Our target is the YrbI family 3-deoxy-D-manno-octulosonate 8-phosphate phosphatase from Synergistales.

Here is its sequence: MIRLFVLDVDGTLTEGEILLDGRGGETKRFDIQDGMGLVLLRRAGIGTAFLSGRASDPTDQRARDLGVPRCANGAADKLPLLRRWADEDGLTPEEVAYMGDDLPDLECLSWSGFPIVPSNGRPEALRLARYVTPRPGGRGAVRDAADRVLLANAREREGIHHP

And here is the starting minibinder: GIFDLLEDIKEEIENVEFDEEETLEALETIKEYIENEEYSELLDYLEENQGSNLGSSFGPVIILYIKNEADREEALEALDEIEELVEEAGER

The two are predicted to dock like this:
Amino acid sequence: MIRLFVLDVDGTLTEGEILLDGRGGETKRFDIQDGMGLVLLRRAGIGTAFLSGRASDPTDQRARDLGVPRCANGAADKLPLLRRWADEDGLTPEEVAYMGDDLPDLECLSWSGFPIVPSNGRPEALRLARYVTPRPGGRGAVRDAADRVLLANAREREGIHHP
Amino acid sequence: GIFDLLEDIKEEIENVEFDEEETLEALETIKEYIENEEYSELLDYLEENQGSNLGSSFGPVIILYIKNEADREEALEALDEIEELVEEAGER
């Protein structure tokens, strides 16, 4: 059973664009269906977390708006924090889904029992994916991932009750 | 329970473009599988149709809520309400 879904932000929850205003401000574009996917995971009792290597105020805001309780915004090294969150919840790697698209995600994708990569992810990440989302990062990929996690849990429960 | 989701689902239906007939057909298919307690077949259907329409996108969370007969009845009622929301949004 997947109990925790951890995702990268830039290139996964977004298209990977950086929108700078020349005054230290930054904006990000998020997909409505991706947001709903995260809400549905939480409603199903699956923990969610953002694990971003790039510090950005819009990332913290999106986490607050969606009720994502864990948001590491500007993590220099992702795997130690991912493992810490798993340990805090008493989870094995098989109970943690990780979604990411790029080279900084490779250790997390390898560690996770359910690695997910958007369709437009880097070849190195795609080779590690157990599931490649039909839609690209920032345009429904996270909704595809959320739906797949829910399906995987539903199928595992059916295998227990209806062998 | 599952009715707690209806406000979130309504917001999605109101803000996402969808094919009404395709969506309603998927919702009716989900209802039939749940009515008949054909959950393995429902999971196969949902996996095969992942990302194809708005209606099939509600199936995964709904099947996870069903743990007993009362939950099954509540899920069928929730699906009826989702169909009404889809019809109302499609009229606009």

Every structure and every effect on binding we discuss comes from computation, with no measurement behind it.

We begin by mutating the binder's aspartate 44 to serine and glutamine 50 to arginine, which is predicted to make it far inferior to the starting design. Asp44 had a salt bridge to target Arg155, and Gln50 hydrogen-bonded to target Tyr131 while lying against Arg148. The variant cannot be placed reliably, but losing an acid and adding a positive charge near two arginines plausibly hurts. The start remains the running best.

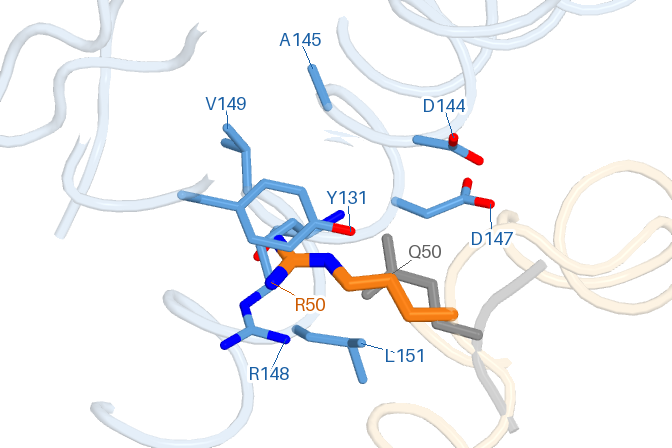
Glutamine 50 to arginine, laid onto the earlier pose, with the old side chain gray, the new one orange, and target residues including Tyr131 and Arg148 blue. Here and below, any dashes link polar atoms that lie close in one sampled model; a bond that most other predictions lack is treated as absent in the text.

Next come proline 60 to valine and leucine 64 to threonine, in helix 4, and predicted affinity is about flat. Val60 keeps the contacts with target Leu150 and Leu151 and adds Asp147. The smaller Thr64 holds on to target Leu150 but lets go of Asn153, Ala154 and Arg157. Gains and losses may cancel, and the running best is unchanged.

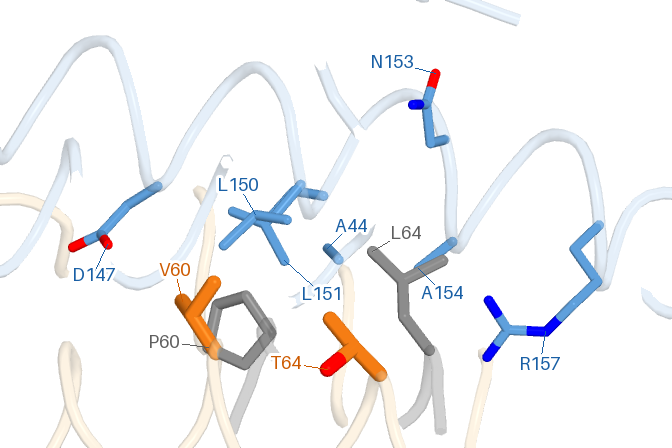
Proline 60 to valine and leucine 64 to threonine, with target Asp147, Leu150, Leu151 and Arg157.

Checked in silico, leucine 43 to isoleucine, together with proline 60 to valine and leucine 64 to threonine, looks like an upgrade, and all three carry forward. Since the pair alone made little difference, Ile43 appears to tip the balance, at least in their company. From helix 3 it still rests on target Ala154 and Arg155, but gives up Glu158 and a backbone hydrogen bond to Arg155. These contacts don't explain the gain.

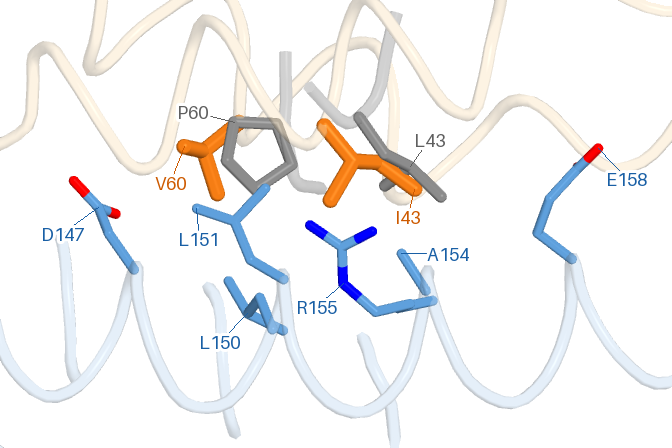
Leucine 43 to isoleucine and proline 60 to valine, with target Leu150, Leu151, Ala154 and Arg155.

If we now mutate glutamine 50 to aspartate, the binder is expected to bind better, and this becomes the running best. This loop residue keeps its hydrogen bond to target Tyr131, gains contact with Pro134, and exchanges a hydrogen bond to Arg148 for a salt bridge. A short acid seems to suit that arginine better than a neutral amide does.

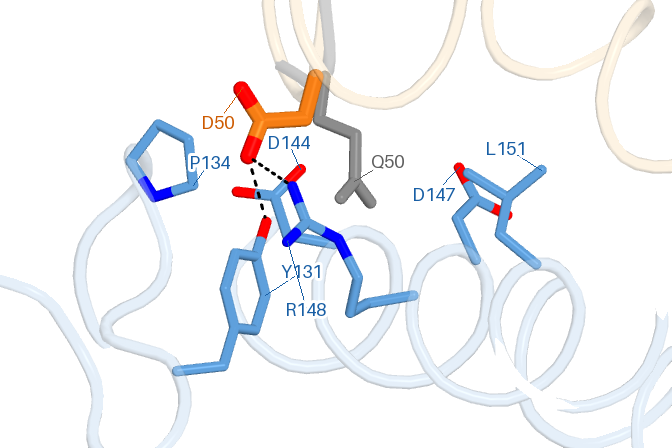
Glutamine 50 to aspartate, with target Tyr131, Pro134 and Arg148.

Applied to the running best, serine 57 to glutamate disfavors predicted binding, so we leave it behind. Ser57, in helix 4, hydrogen-bonded to target Asp147. Glutamate makes salt bridges to target Arg135 and Arg143, but also approaches Asp144 and Asp147. Repulsion there, with contacts lost elsewhere, may outweigh the new bridges.

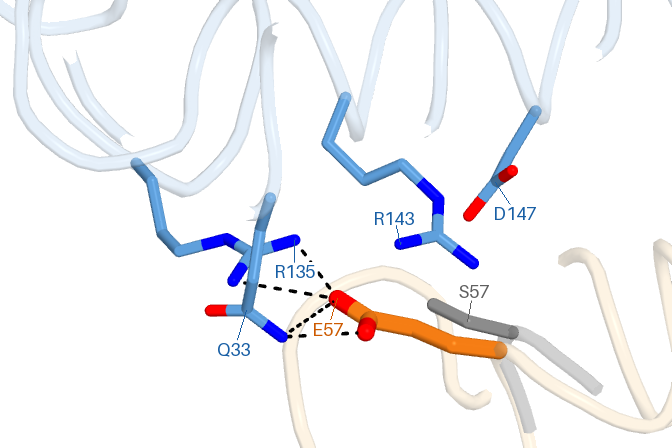
Serine 57 to glutamate, with target Gln33, Arg135, Arg143 and Asp147.

Combining aspartate 50 to glutamine, serine 57 to aspartate and valine 61 to threonine gives a modelled binder far inferior to the running best. Position 50 loses its salt bridge to target Arg148. Asp57 pairs with target Arg135 but sits near the like-charged Asp147, and Thr61 brings a polar group to the contact with target Leu40. Any of these could contribute, and none is kept.

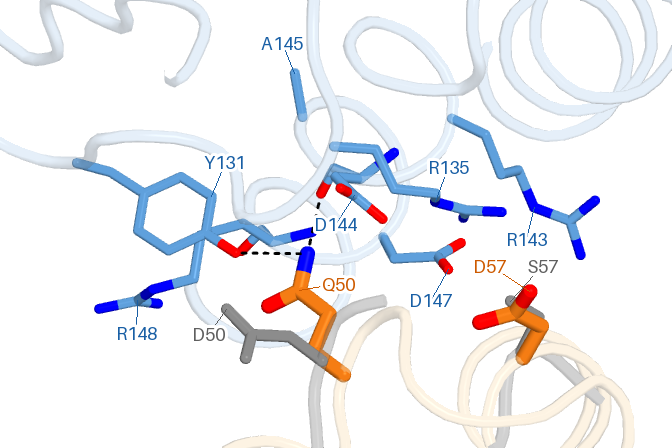
Aspartate 50 to glutamine and serine 57 to aspartate, with target Tyr131, Arg135, Asp147 and Arg148.

With valine 16 to asparagine, glutamate 47 to glutamine and valine 60 to phenylalanine, predicted affinity goes sharply down, and we discard the variant. Previously, Val16 touched target Gln33, Glu47 paired with target Arg155, and Val60 nestled against target Leu150 and Leu151. No trustworthy pose emerges, so we can only suspect the missing charge or the bulk of the new ring.

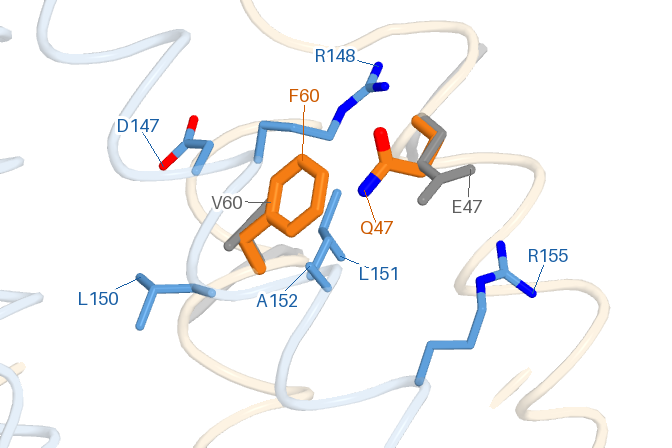
Glutamate 47 to glutamine and valine 60 to phenylalanine, laid onto the earlier pose, with target Arg148, Leu150, Leu151 and Arg155.

In the computation, isoleucine 9 to proline with lysine 67 to arginine looks like a downgrade, and neither stays. Ile9 only grazed target Met36, and proline makes no lasting contact, though it could distort helix 1. Lys67 had a salt bridge to target Glu158; Arg67 loses it and lies against the positive target Arg157. Even a swap that preserves charge can change partners.

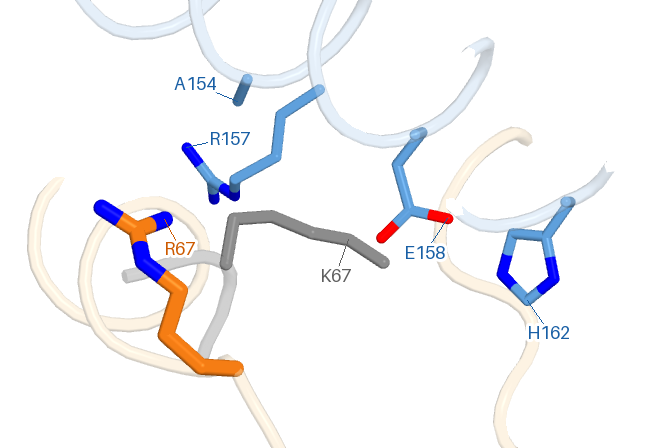
Lysine 67 to arginine, with target Ala154, Arg157 and Glu158.

If we change glutamate 12 to lysine, the binder is predicted to bind far worse, so glutamate stays. From helix 1, Glu12 leaned on target Met36 and formed a salt bridge with Arg143. Lysine does neither and puts a positive charge beside that arginine. As a lone mutation, it argues well for an acid here.

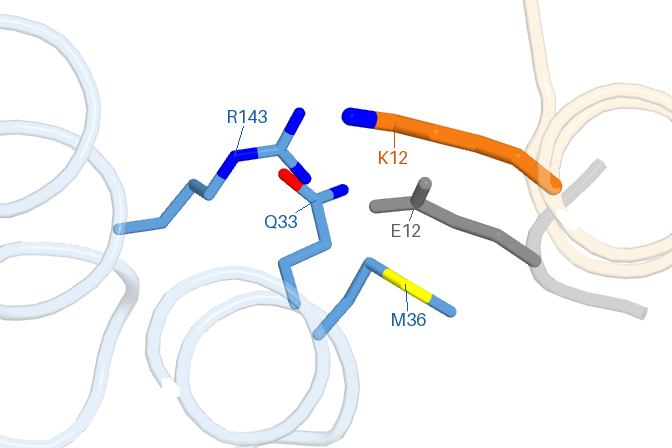
Glutamate 12 to lysine, with target Gln33, Met36 and Arg143.

Introduced into the running best, serine 57 to valine strongly disfavors computed binding and is dropped. Valine has no hydroxyl to offer target Asp147, and only brushes that residue and Arg143. With both an acid and a nonpolar group faring worse, serine's small size and hydrogen bond seem to be what this spot rewards.

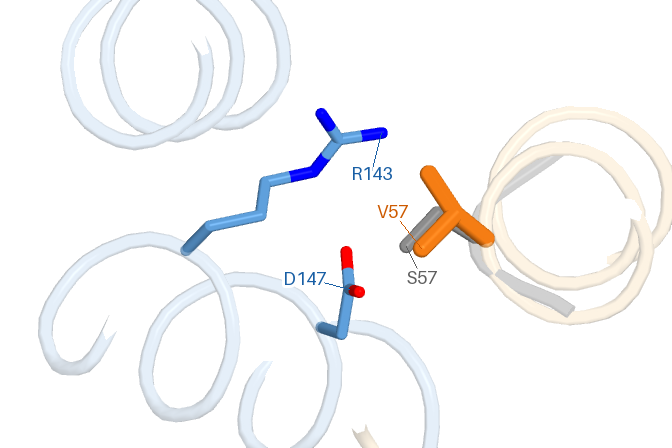
Serine 57 to valine, with target Arg143 and Asp147.

Leucine 5 to phenylalanine, asparagine 15 to arginine and glutamate 47 to lysine together are expected to leave the binder well below the running best. Phe5 keeps target Leu40 but loses Arg43, while Arg15 touches target Ile32 as the asparagine did. Lys47 turns a salt bridge with target Arg155 into a meeting of like charges. That reversal is a natural suspect, though it isn't isolated, and we keep none of the three.

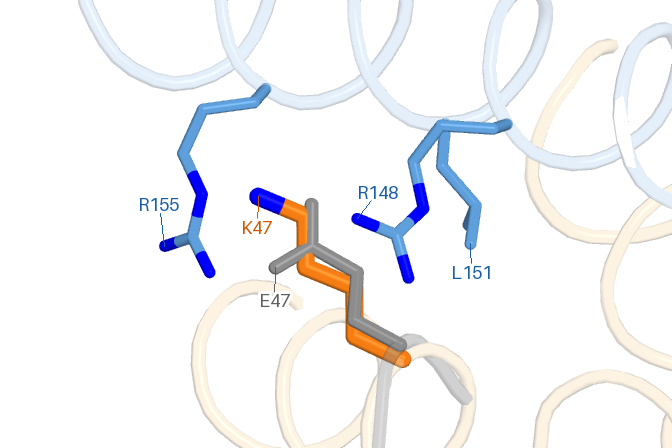
Glutamate 47 to lysine, with target Arg148, Leu151 and Arg155.

For aspartate 8 to methionine, computed affinity comes out about level. This helix 1 position gives up its salt bridge to target Arg43 and instead stretches along Met36, Val39 and Arg43. Nonpolar packing apparently compensates for the charge pair, but the running best retains Asp8.

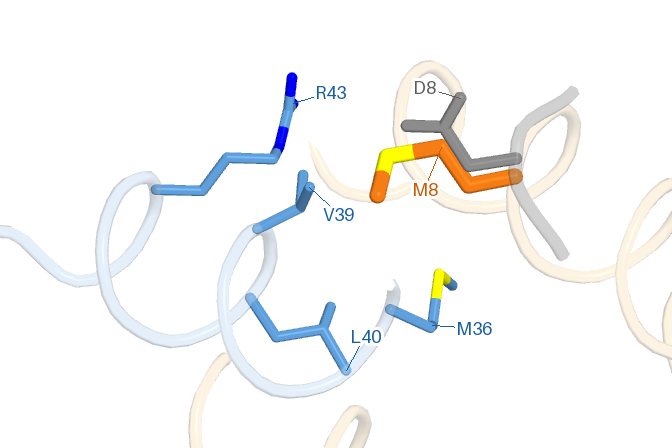
Aspartate 8 to methionine, with target Met36, Val39 and Arg43.

Modelled together, leucine 5 to aspartate, aspartate 50 to threonine and lysine 67 to tryptophan look like a step down, and we set them aside. Asp5 trades packing against target Leu40 and Arg43 for a salt bridge to that arginine. Thr50 touches target Asp144 in place of Tyr131, Pro134 and Arg148. Trp67 lies on target Arg157 and Glu158 but cannot form lysine's salt bridge. The new charge pair probably fails to repay these losses.

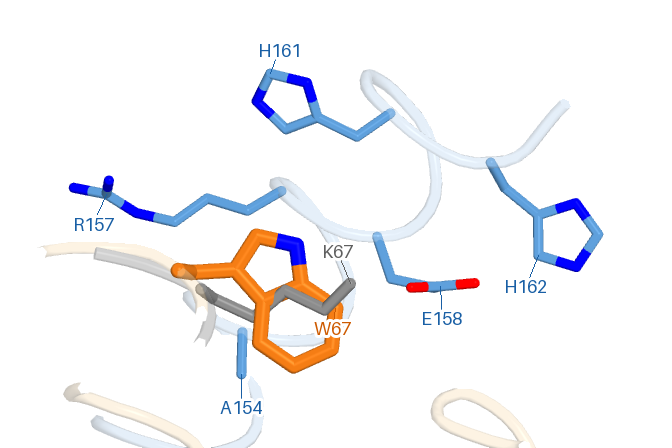
Lysine 67 to tryptophan, with target Ala154, Arg157 and Glu158.

If we mutate leucine 46 to isoleucine, predicted binding is far worse, so leucine stays. Both side chains reach target Leu151 from helix 3, and that contact doesn't explain the drop. Elsewhere, binder Glu47 loses its backbone hydrogen bond to target Arg148, and binder Lys67 loses packing with target Arg157 and Glu158. Perhaps branching nearer the backbone shifts how the helices sit.

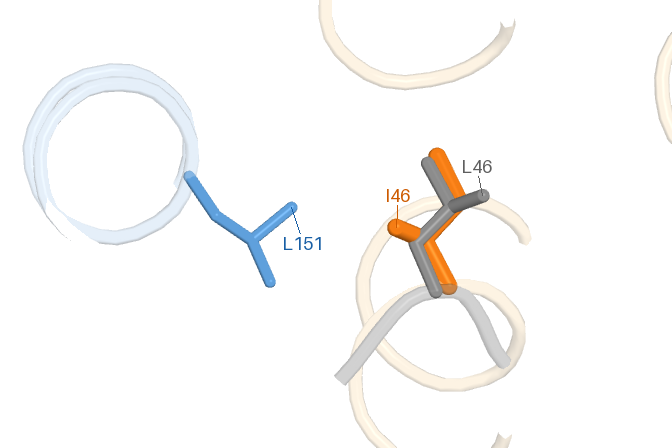
Leucine 46 to isoleucine, with target Leu151.

Applied to the running best, leucine 5 to proline, serine 57 to aspartate and asparagine 68 to threonine heavily disfavor modelled binding, and none is retained. Pro5 loses target Leu40 and may strain helix 1. Asp57 hydrogen-bonds to target Gln33 but again faces the negative Asp147. Thr68 merely skims target Arg157, to which the asparagine was hydrogen-bonded. We cannot divide the cost among them.

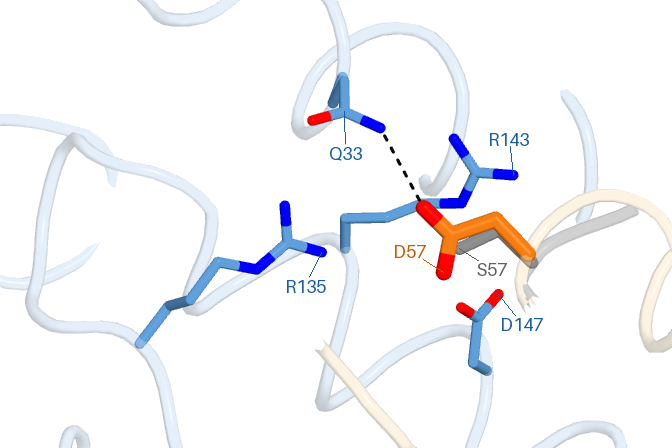
Serine 57 to aspartate, with target Gln33, Arg135, Arg143 and Asp147.

Pair serine 57 to aspartate with asparagine 68 to leucine, and predicted affinity falls steeply, leaving the running best in place. The original side chains hydrogen-bonded to target Asp147 and Arg157, respectively, and the new complex is too uncertain to interpret. Every variant replacing Ser57 has fared worse, which casts suspicion on the aspartate.

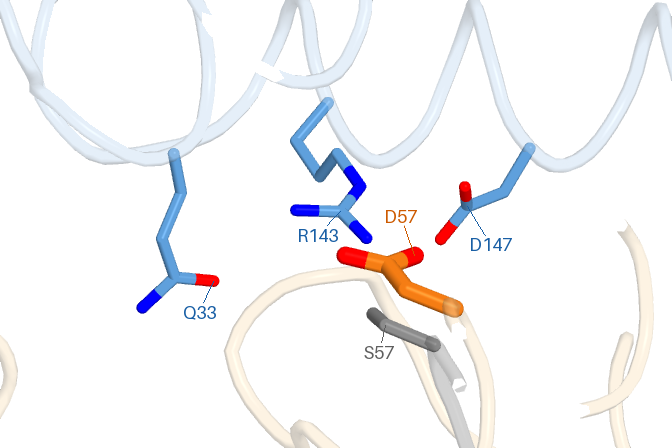
Serine 57 to aspartate, laid onto the earlier pose, with target Gln33, Arg143 and Asp147.

Checked in silico, asparagine 68 to leucine with alanine 70 to glycine looks like an upgrade, and both enter the running best. Leu68, in helix 4, replaces the hydrogen bond to target Arg157 with packing against target Ala44 and Arg157. Loop position 70 makes no persistent target contact before or after. The added packing is a plausible cause, but glycine's flexibility could also matter.

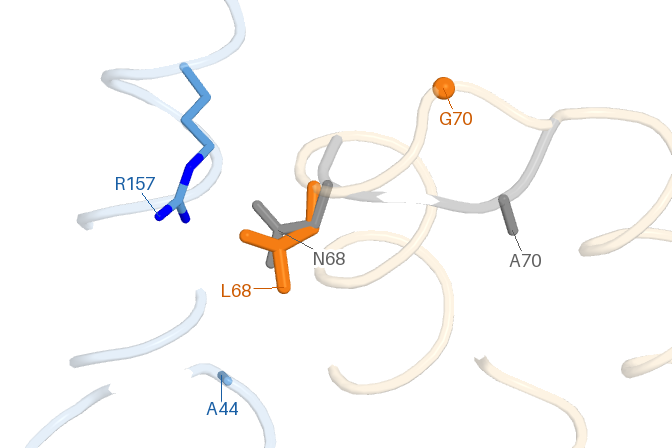
Asparagine 68 to leucine and alanine 70 to glycine, with target Ala44 and Arg157.

That variant is the best overall, with a confidently modelled interface and predicted binding far better than the start. It carries Ile43, Asp50, Val60, Thr64, Leu68 and Gly70.

Here is its sequence: GIFDLLEDIKEEIENVEFDEEETLEALETIKEYIENEEYSELIDYLEENDGSNLGSSFGVVIITYIKLEGDREEALEALDEIEELVEEAGER

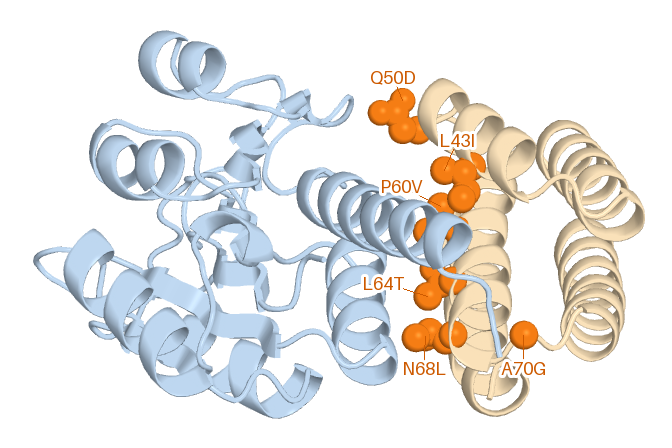
The whole final complex, with the target pale blue, the binder pale orange, and side chains that differ from the start as orange spheres.

So what does this target want? The predictions favor acids facing its arginines: binder Glu12 at target Arg143, Asp50 at target Arg148, and Asp44 and Glu47 at target Arg155. They also favor the small hydroxyl of binder Ser57 beside target Asp147, and appear to prefer Lys67 opposite target Glu158. Binder position 8 accepts either aspartate or methionine.

Around these polar contacts, the favored design uses aliphatic side chains: Leu5 and Val61 on target Leu40, Ile43, Leu46 and Val60 around target Leu151, and Leu68 against target Ala44 and Arg157. Shape matters, since isoleucine is preferred at 43 and leucine at 46.

The predictions argue against a positive charge at binder position 12, an acid or valine at 57, and isoleucine at 46. More tentatively, because these mutations came in combinations, they discourage positive charges at 47 and 50 and prolines in helix 1.